The target is a P-II family nitrogen regulator from an unclassified Thalassotalea.

Target sequence: MSEIIYLTDVALITCVLDKKRTESVLLAARNVGARVASVHAVHGWGVRERFGALGVAVESEKDVIVFMVSSDQQDLMFEAIYKAAELNVPGIGYMFVSPVERVATYVPEAVRKELGVNPE

Starting minibinder: SKENYLMLFNQDTGIVRFYDSKDRVILIVRVKSPSDALILGQIFMKLQKVLSGEDAEEELVRLMEAIADAMGLEAERVN

Structure prediction before any mutation:
């Protein structure tokens, strides 16, 4: 049979939101058990950042925050992040979940041993 | 007591930082792509759940270095 070691049972929660909310969202997620996140900046021209007739455009800075969470905690984590980011307010941002069905990579023996992962 | 280690990936710089429970950086890994961070993050989450005892931090750092090295990534201990 295969020697493939699968890393499973995680989901990614992605948030796109105003940069000034990033710290509070990271802290809120941490408080409910998030331990892995990535952050990167993006720039966008949202409808809210346009000023109409004179063509004035306001560039807004947004962050993309990706949390890696255990699949069994994703609903709790999703709700906590939604609240901390105030995503019920128009134009703040959005979020979504991407399940990670399987990841396979080389795993050094010392790490495999500690994790107790073996092909079944 | 529960350990509360963190991993933060700054995708703009390509730097992954691991923090101890007092928010001090204990390991830095430079990645080549976001998929490297995905792998590191999955391993980190799983190791944090199983490592315990007074040597847990040193074992976490050692094992994360081992996976980073196997991936051809530069890792640097801090402390």
């Amino acid at each position: 049979m295969s020697e493939i070691i699968y890393l499973t049972d995680v989901a990614l929660i992605t948030c796109v939101l105003d940069k000034k909310r990033t710290e509070s969202v990271l802290l809120a997620a941490r408080n409910v058990g998030a331990r892995v996140a990535s952050v990167h900046a993006v720039h966008g021209w949202g409808v809210r950042e346009r000023f109409g007739a004179l063509g004035v455009a306001v560039e807004s800075e947004k962050d993309v925050i990706v949390f890696m969470v255990s699949s069994d905690q994703q609903d709790l984590m999703f709700e906590a992040i939604y609240k901390a980011a105030e995503l019920n307010v128009p134009g703040i941002g959005y979020m979504f979940v991407s399940p990670v069905e399987r990841v396979a990579t080389y795993v050094p023996e010392a790490v495999r041993k500690e994790l107790g992962v073996n092909p079944e | 007591s529960k350990e509360n280690y963190l991993m933060l990936f700054n995708q703009d710089t390509g730097i992954v930082r691991f923090y101890d429970s007092k928010d001090r950086v204990i390991l830095i890994v430079r990645v080549k792509s976001p998929s490297d961070a995905l792998i590191l993050g999955q391993i980190f989450m799983k190791l944090q759940k199983v490592l315990s005892g007074e040597d847990a931090e040193e074992e976490l750092v050692r094992l994360m270095e081992a996976i980073a090295d196997a991936m051809g990534l530069e890792a640097e201990r801090v402390n």

All structures and effects here are computed, with each outcome drawn from a comparison of predicted interfaces rather than from measurement.

Tyr5→Glu + Leu38→Arg is expected to reduce affinity sharply against the starting design, the first baseline. The model cannot place this variant reliably. Binder Tyr5 only grazes target Arg35, while Leu38, in the binder's first helix, rests on target Leu12 and Met68. A charge probably suits that greasy patch poorly, though the two changes are not separated.

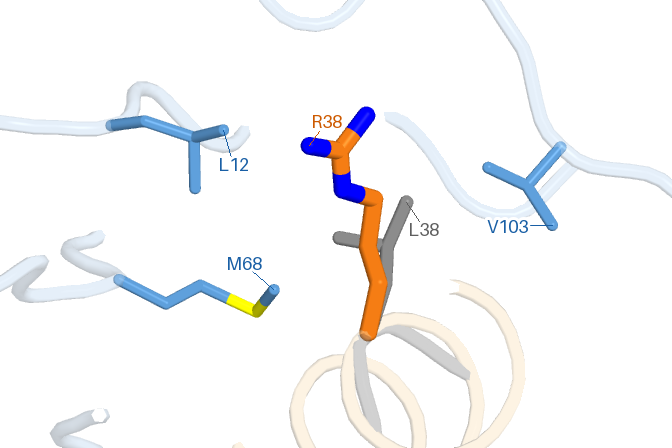
Leu38→Arg near target Leu12, Met68 and Val103, with the old side chain in gray, the new one in orange and target residues in blue. The close-ups each come from a single predicted structure, whose polar contacts are dashed; the text counts only contacts that most of the models share.

With Asn4→Asp + Gly41→Phe, the design is far less likely to bind, by the model, and no dependable complex emerges. In the baseline, binder Asn4 hydrogen-bonds to target Arg35, and Gly41 lies just off target Val36 and Met68. A ring in place of glycine may crowd the helix against the target.

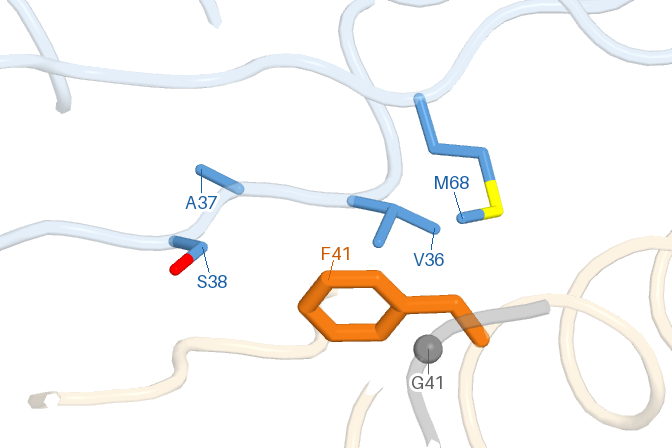
Gly41→Phe beside target Val36, Ala37, Ser38 and Met68.

Asn4→Tyr + Met45→Ile reduces predicted binding. The tyrosine gives up the hydrogen bond to target Arg35. Binder Met45 reaches from the first helix to target Val10, Val36, Met68, Val69 and Ser70, and the shorter, branched isoleucine loses Val10 and Ser70. Either loss could matter.

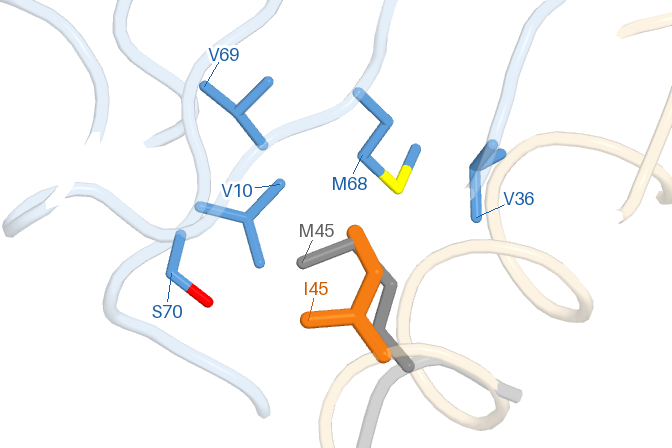
Met45→Ile among target Val10, Val36, Met68, Val69 and Ser70.

Leu8→Ile + Asp23→Asn is expected to reduce affinity. On the binder's first strand, isoleucine only skims target Ala37, which leucine covers. Binder Asp23 forms a salt bridge with target Arg30, and the neutral asparagine keeps just a hydrogen bond. Small gains elsewhere apparently do not compensate.

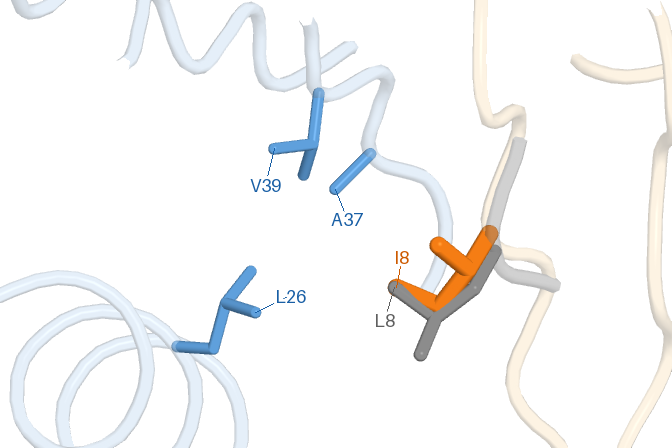
Leu8→Ile near target Leu26, Ala37 and Val39.

Leu6→Lys alone greatly reduces predicted binding, leaving no trustworthy placement. Binder Leu6, on the first strand, lies against target Arg30 and Arg35. Lysine would put a positive charge between two arginines, so repulsion is a likely cause.

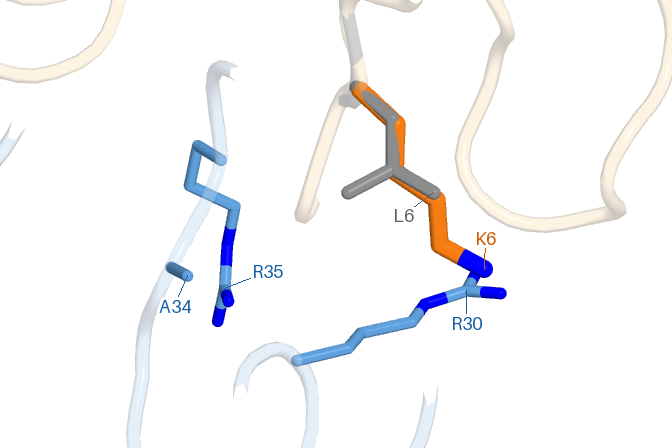
Leu6→Lys, laid onto the earlier design's pose, with target Arg30, Ala34 and Arg35.

Tyr5→Arg + Asp12→Arg + Leu47→Ile is less likely to bind, by the model. Binder position 5 stays peripheral. Binder Asp12 touches target His40 and hydrogen-bonds to the Ala41 backbone, and arginine does neither. Isoleucine at 47 loses leucine's hold on target Glu114 and Leu115. The binder also shifts, so the cost cannot be assigned to one change.

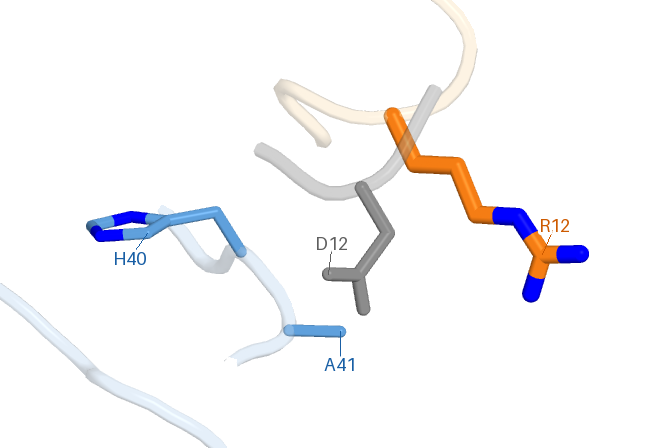
Asp12→Arg beside target His40 and Ala41.

For Phe9→Gln + Gln11→Ile + Ala66→Ser, predicted binding falls steeply, and the model finds no convincing arrangement. Binder Phe9 and Gln11 pair through their backbones with the target strand at Ala37 and Val39. Phe9 also leans on target Ser38, and Gln11 hydrogen-bonds to target His40. Replacing these side chains may undermine the pairing. Binder Ala66 has little contact to lose.

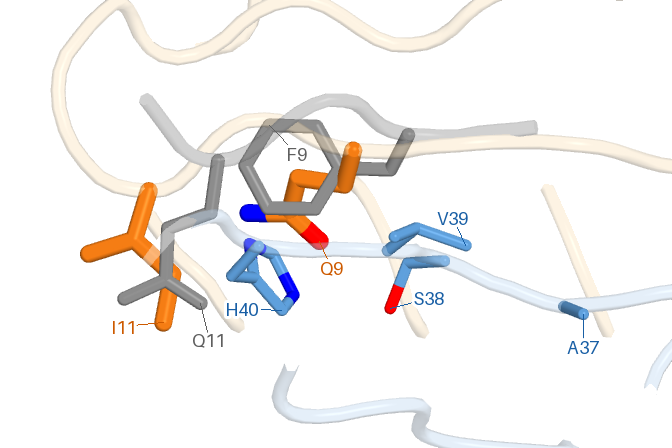
Phe9→Gln + Gln11→Ile along target Ala37, Ser38, Val39 and His40.

Ile39→Asn + Met45→Tyr lowers expected affinity. Asparagine largely withdraws from target Thr105, which binder Ile39 touches. Tyrosine at 45 adds a hydrogen bond to the target's Ser70 backbone but loses Val69. Flexible methionine may fill this site better than a ring or a branched chain, although neither replacement is tried alone.

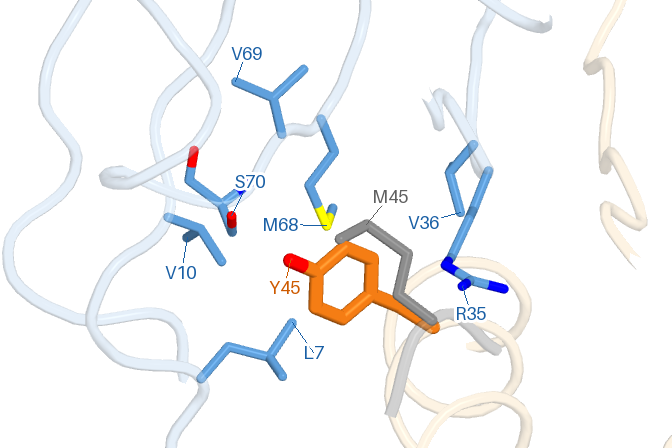
Met45→Tyr with target Val10, Val36, Met68, Val69 and Ser70.

Leu6→Val improves predicted binding and becomes the baseline. Valine meets the same target residues as leucine, Arg30 and Arg35, so the contacts do not explain the gain. It stays uncharged, and its general preference for strands may help.

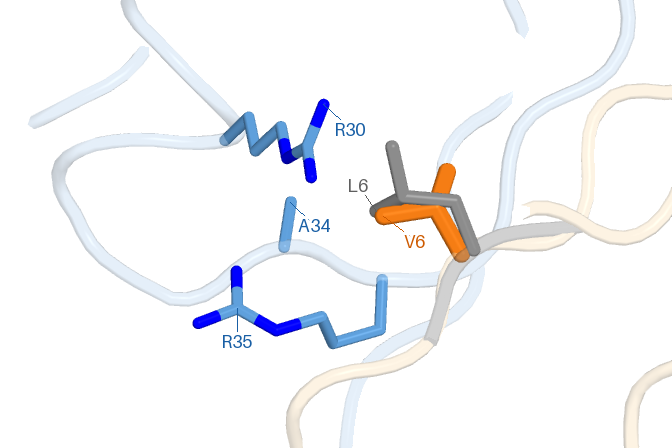
Leu6→Val beside target Arg30, Ala34 and Arg35.

Val6→Trp + Val50→Asn leaves predicted binding about the same, and the baseline keeps both valines. Tryptophan spreads beyond the two target arginines to Leu26, Ala34, Ala37 and Phe67. Meanwhile, binder position 50 lets go of target Glu114, and the first helix loses several contacts. Gains and losses may cancel, but there is evidently room for a large ring at position 6.

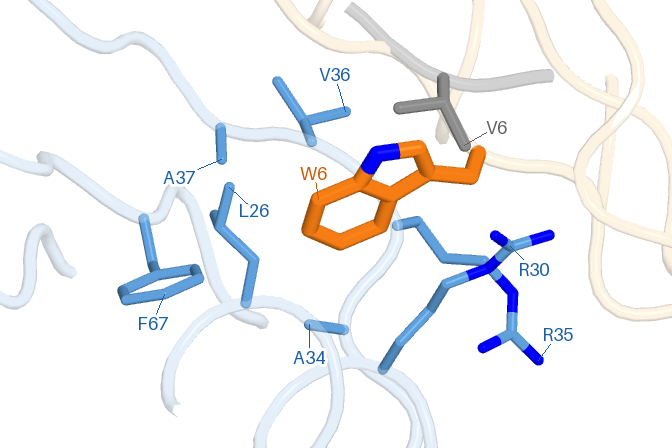
Val6→Trp among target Leu26, Arg30, Ala34, Arg35, Ala37 and Phe67.

Met7→Thr is expected to reduce affinity severely, with no reliable complex predicted. Binder Met7 makes backbone hydrogen bonds to target Arg35 and Ala37 while its side chain covers Val36. Threonine could in principle make the same backbone bonds, which suggests that the long nonpolar side chain is what matters.

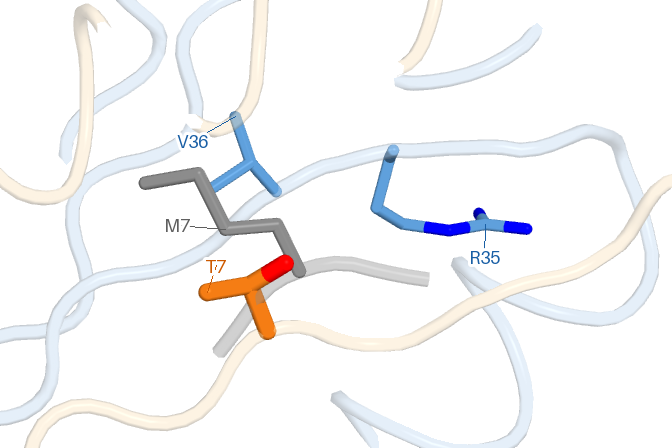
Met7→Thr next to target Arg35 and Val36.

Ile43→Tyr + Leu47→Met + Ala70→Val is much less likely to bind, by the model. Tyrosine keeps target Val111 but loses Leu7, and methionine leaves target Glu114 and only brushes Leu115. On the binder's second helix, valine loses alanine's contacts with target Tyr106 and Pro108, and Ile67 also parts from Pro108. Both helices appear to loosen from the target's C-terminal region.

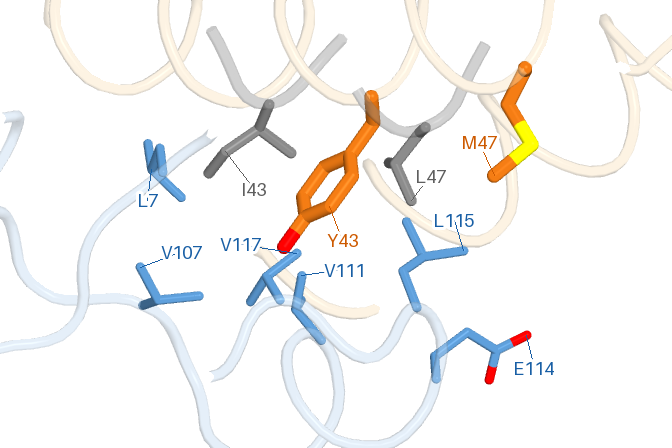
Ile43→Tyr + Leu47→Met near target Leu7, Val111, Glu114 and Leu115.

Asn4→Trp + Leu63→Val brings a large drop in predicted binding. Binder position 4 is marginal in this baseline and remains so. Leu63, on the binder's second helix, sits against target Ala110, Val111 and Glu114, whereas valine holds none of them and the first helix rearranges its contacts. The shorter reach is the likelier cause.

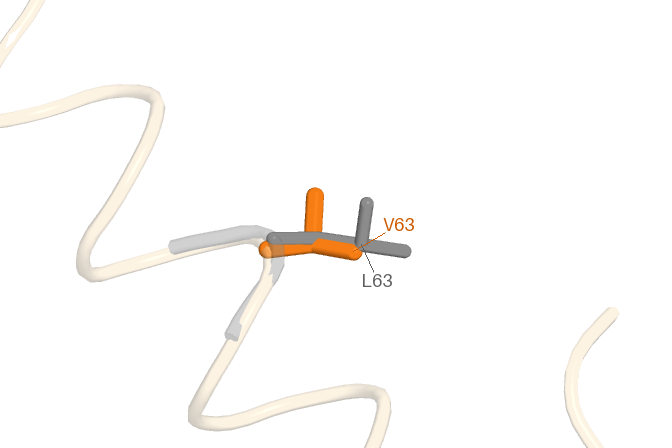
Leu63→Val, with the old binder laid onto the new pose and no target residue close enough to be drawn.

With Leu8→Pro + Asp12→Asn, expected affinity is far lower and the binder's position is uncertain. Binder Leu8 contacts target Ala37 from the middle of the pairing strand, which proline, rigid and lacking a backbone NH, probably distorts. The contacts of binder Asp12 with target His40 and Ala41 may suffer too.

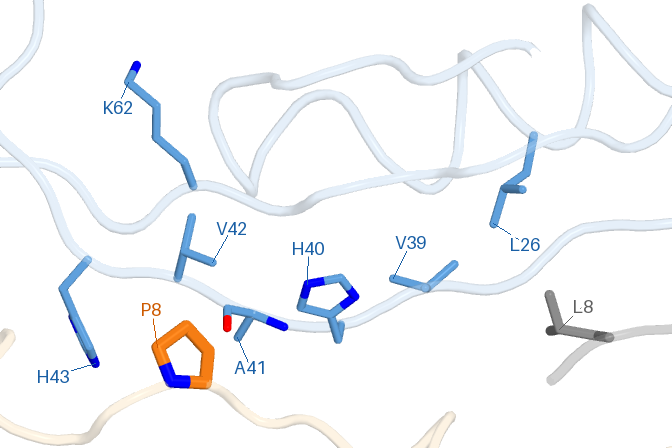
Leu8→Pro, laid onto the earlier design's pose, near target Leu26, Val39, His40 and Ala41.

Gln11→Leu + Asp20→Lys + Val50→Asn strongly reduces predicted binding and yields no credible complex. Leucine cannot make the side-chain hydrogen bond from binder Gln11 to target His40, and lysine brings a positive charge near target Arg30, which Asp20 just reaches. Val50→Asn also appears in the variant that ties the baseline, so the other two changes are more suspect.

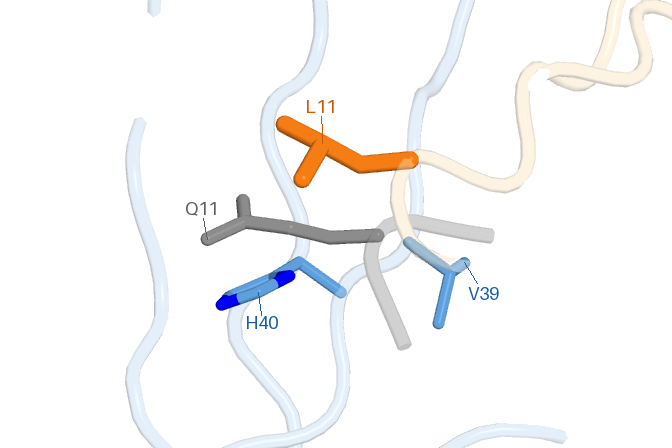
Gln11→Leu beside target Val39 and His40.

Tyr5→Phe + Val6→Phe + Gln48→Asn is expected to enhance affinity, and all three changes enter the baseline. Binder positions 5 and 48 only graze target Arg35, before and after. Phe6 keeps target Arg30 and Arg35 and adds Ala34, Val36 and Ala37. The binder shifts, gaining contacts along its strand and shedding some on its first helix. The ring at 6 is a plausible contributor, but it is not isolated.

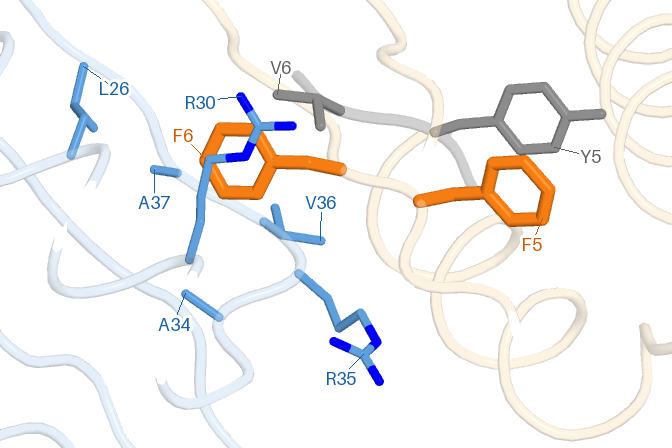
Val6→Phe + Tyr5→Phe near target Arg30, Ala34, Arg35, Val36 and Ala37.

Leu8→Ala + Ile43→Glu makes binding far less likely, by the model, which settles on no clear placement. In this baseline, binder Leu8 touches target Leu26, Ala37 and Ser38, and Ile43 meets target Glu114 and Leu115. Alanine removes most of a nonpolar side chain, and glutamate would face a like charge. Both could contribute.

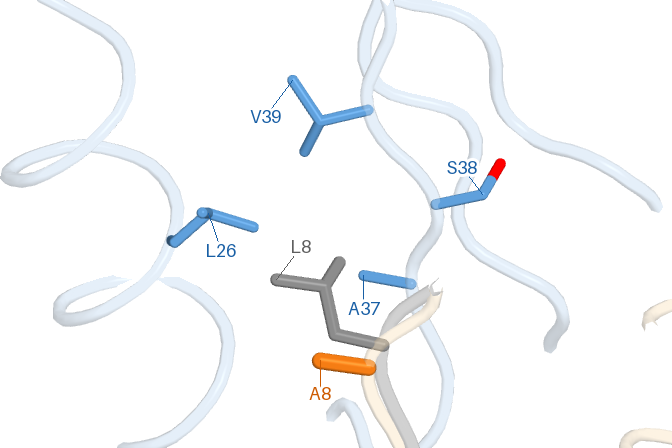
Leu8→Ala with target Leu26, Ala37, Ser38 and Val39.

Under Gly41→Tyr + Ala70→Ser, predicted binding is greatly reduced. Binder position 70 stays only faintly in touch with target Ala110 and Val111. Tyrosine gains contact with target Val36 and Met68, but binder Met7 loses Val36 and Met45 loses Met68. The ring seems to displace both methionines, consistent with the poor result of the variant carrying Gly41→Phe.

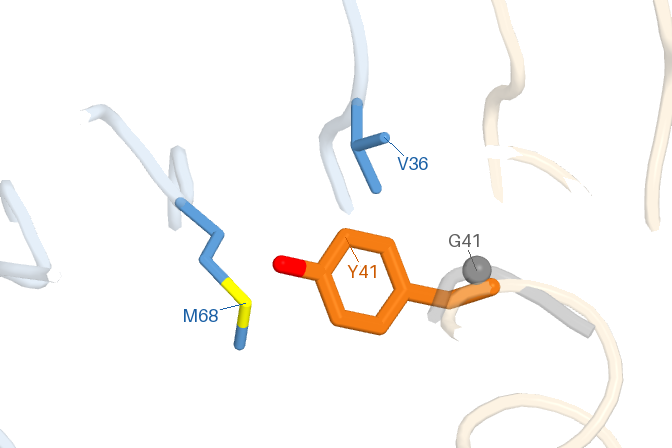
Gly41→Tyr against target Val36 and Met68.

Gln42→Met + Ile67→Gln improves predicted binding, and both changes are kept. Binder Gln42 touches only target Leu7 in the baseline, while methionine also reaches Thr8, Val10, Met68, Val100 and Val103, a mostly hydrophobic pocket that should suit it. Glutamine at 67 trades contact with target Val111 and Glu114 for a hydrogen bond to the Tyr106 backbone. The binder shifts again, bringing Leu38 and Ile39 back onto the target. The two changes share the credit.

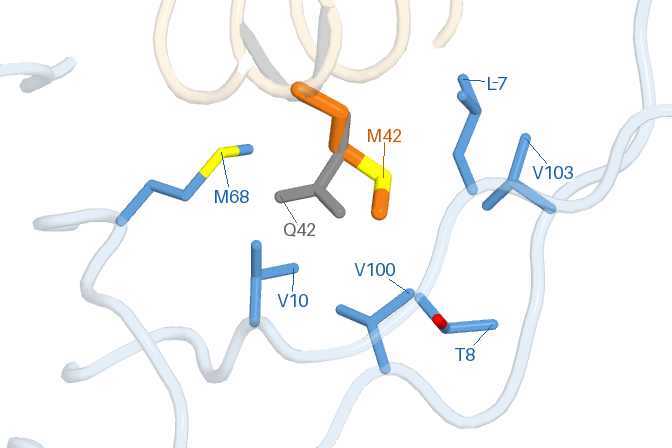
Gln42→Met, with the old binder laid onto the new pose, among target Leu7, Thr8, Val10, Met68, Val100 and Val103.

The best design carries Tyr5→Phe + Leu6→Phe + Gln42→Met + Gln48→Asn + Ile67→Gln. Its interface is modelled with confidence, and it is predicted to bind far better than the starting design.

Final sequence: SKENFFMLFNQDTGIVRFYDSKDRVILIVRVKSPSDALILGMIFMKLNKVLSGEDAEEELVRLMEAQADAMGLEAERVN

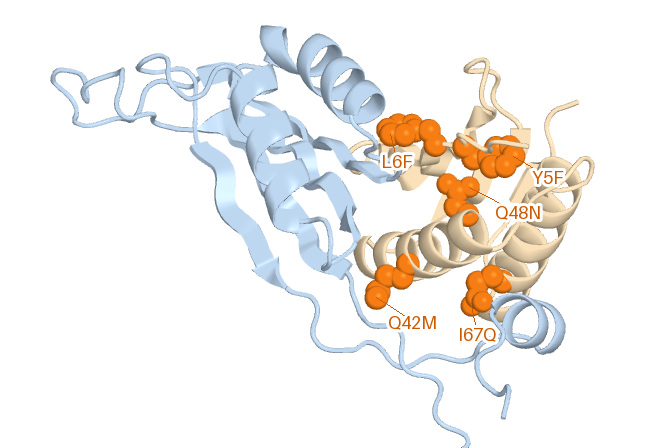
The whole final complex, with the target in pale blue, the binder in pale orange and side chains that differ from the start as orange spheres.

The predictions favor a binder strand that pairs with target Arg35 to Val39. Single changes give the firmest guidance: a long nonpolar Met7 over target Val36, and an uncharged, hydrophobic residue at binder position 6, between target Arg30 and Arg35. Valine is favored there over leucine, and phenylalanine appears in the best design. Combined changes suggest keeping binder Leu8 and Phe9 on the strand, polar Gln11 and Asp12 by target His40, and acidic Asp23 opposite target Arg30.

On the binder's helices, the model favors flexible Met42 and Met45 in the hydrophobic patch around target Val10 and Met68, with Leu38 alongside and a small Gly41 leaving them room. Binder Ile43, Leu47, Leu63 and Ala70 supply nonpolar contact along target Tyr106 to Leu115, and Gln67 offers a hydrogen bond to the backbone there.

The predictions disfavor lysine at binder position 6 and threonine at 7. Less certainly, since these come in combinations, they also argue against proline in the pairing strand, rings at 41, charges at 38 or 43, and shorter side chains at 8, 45 or 63.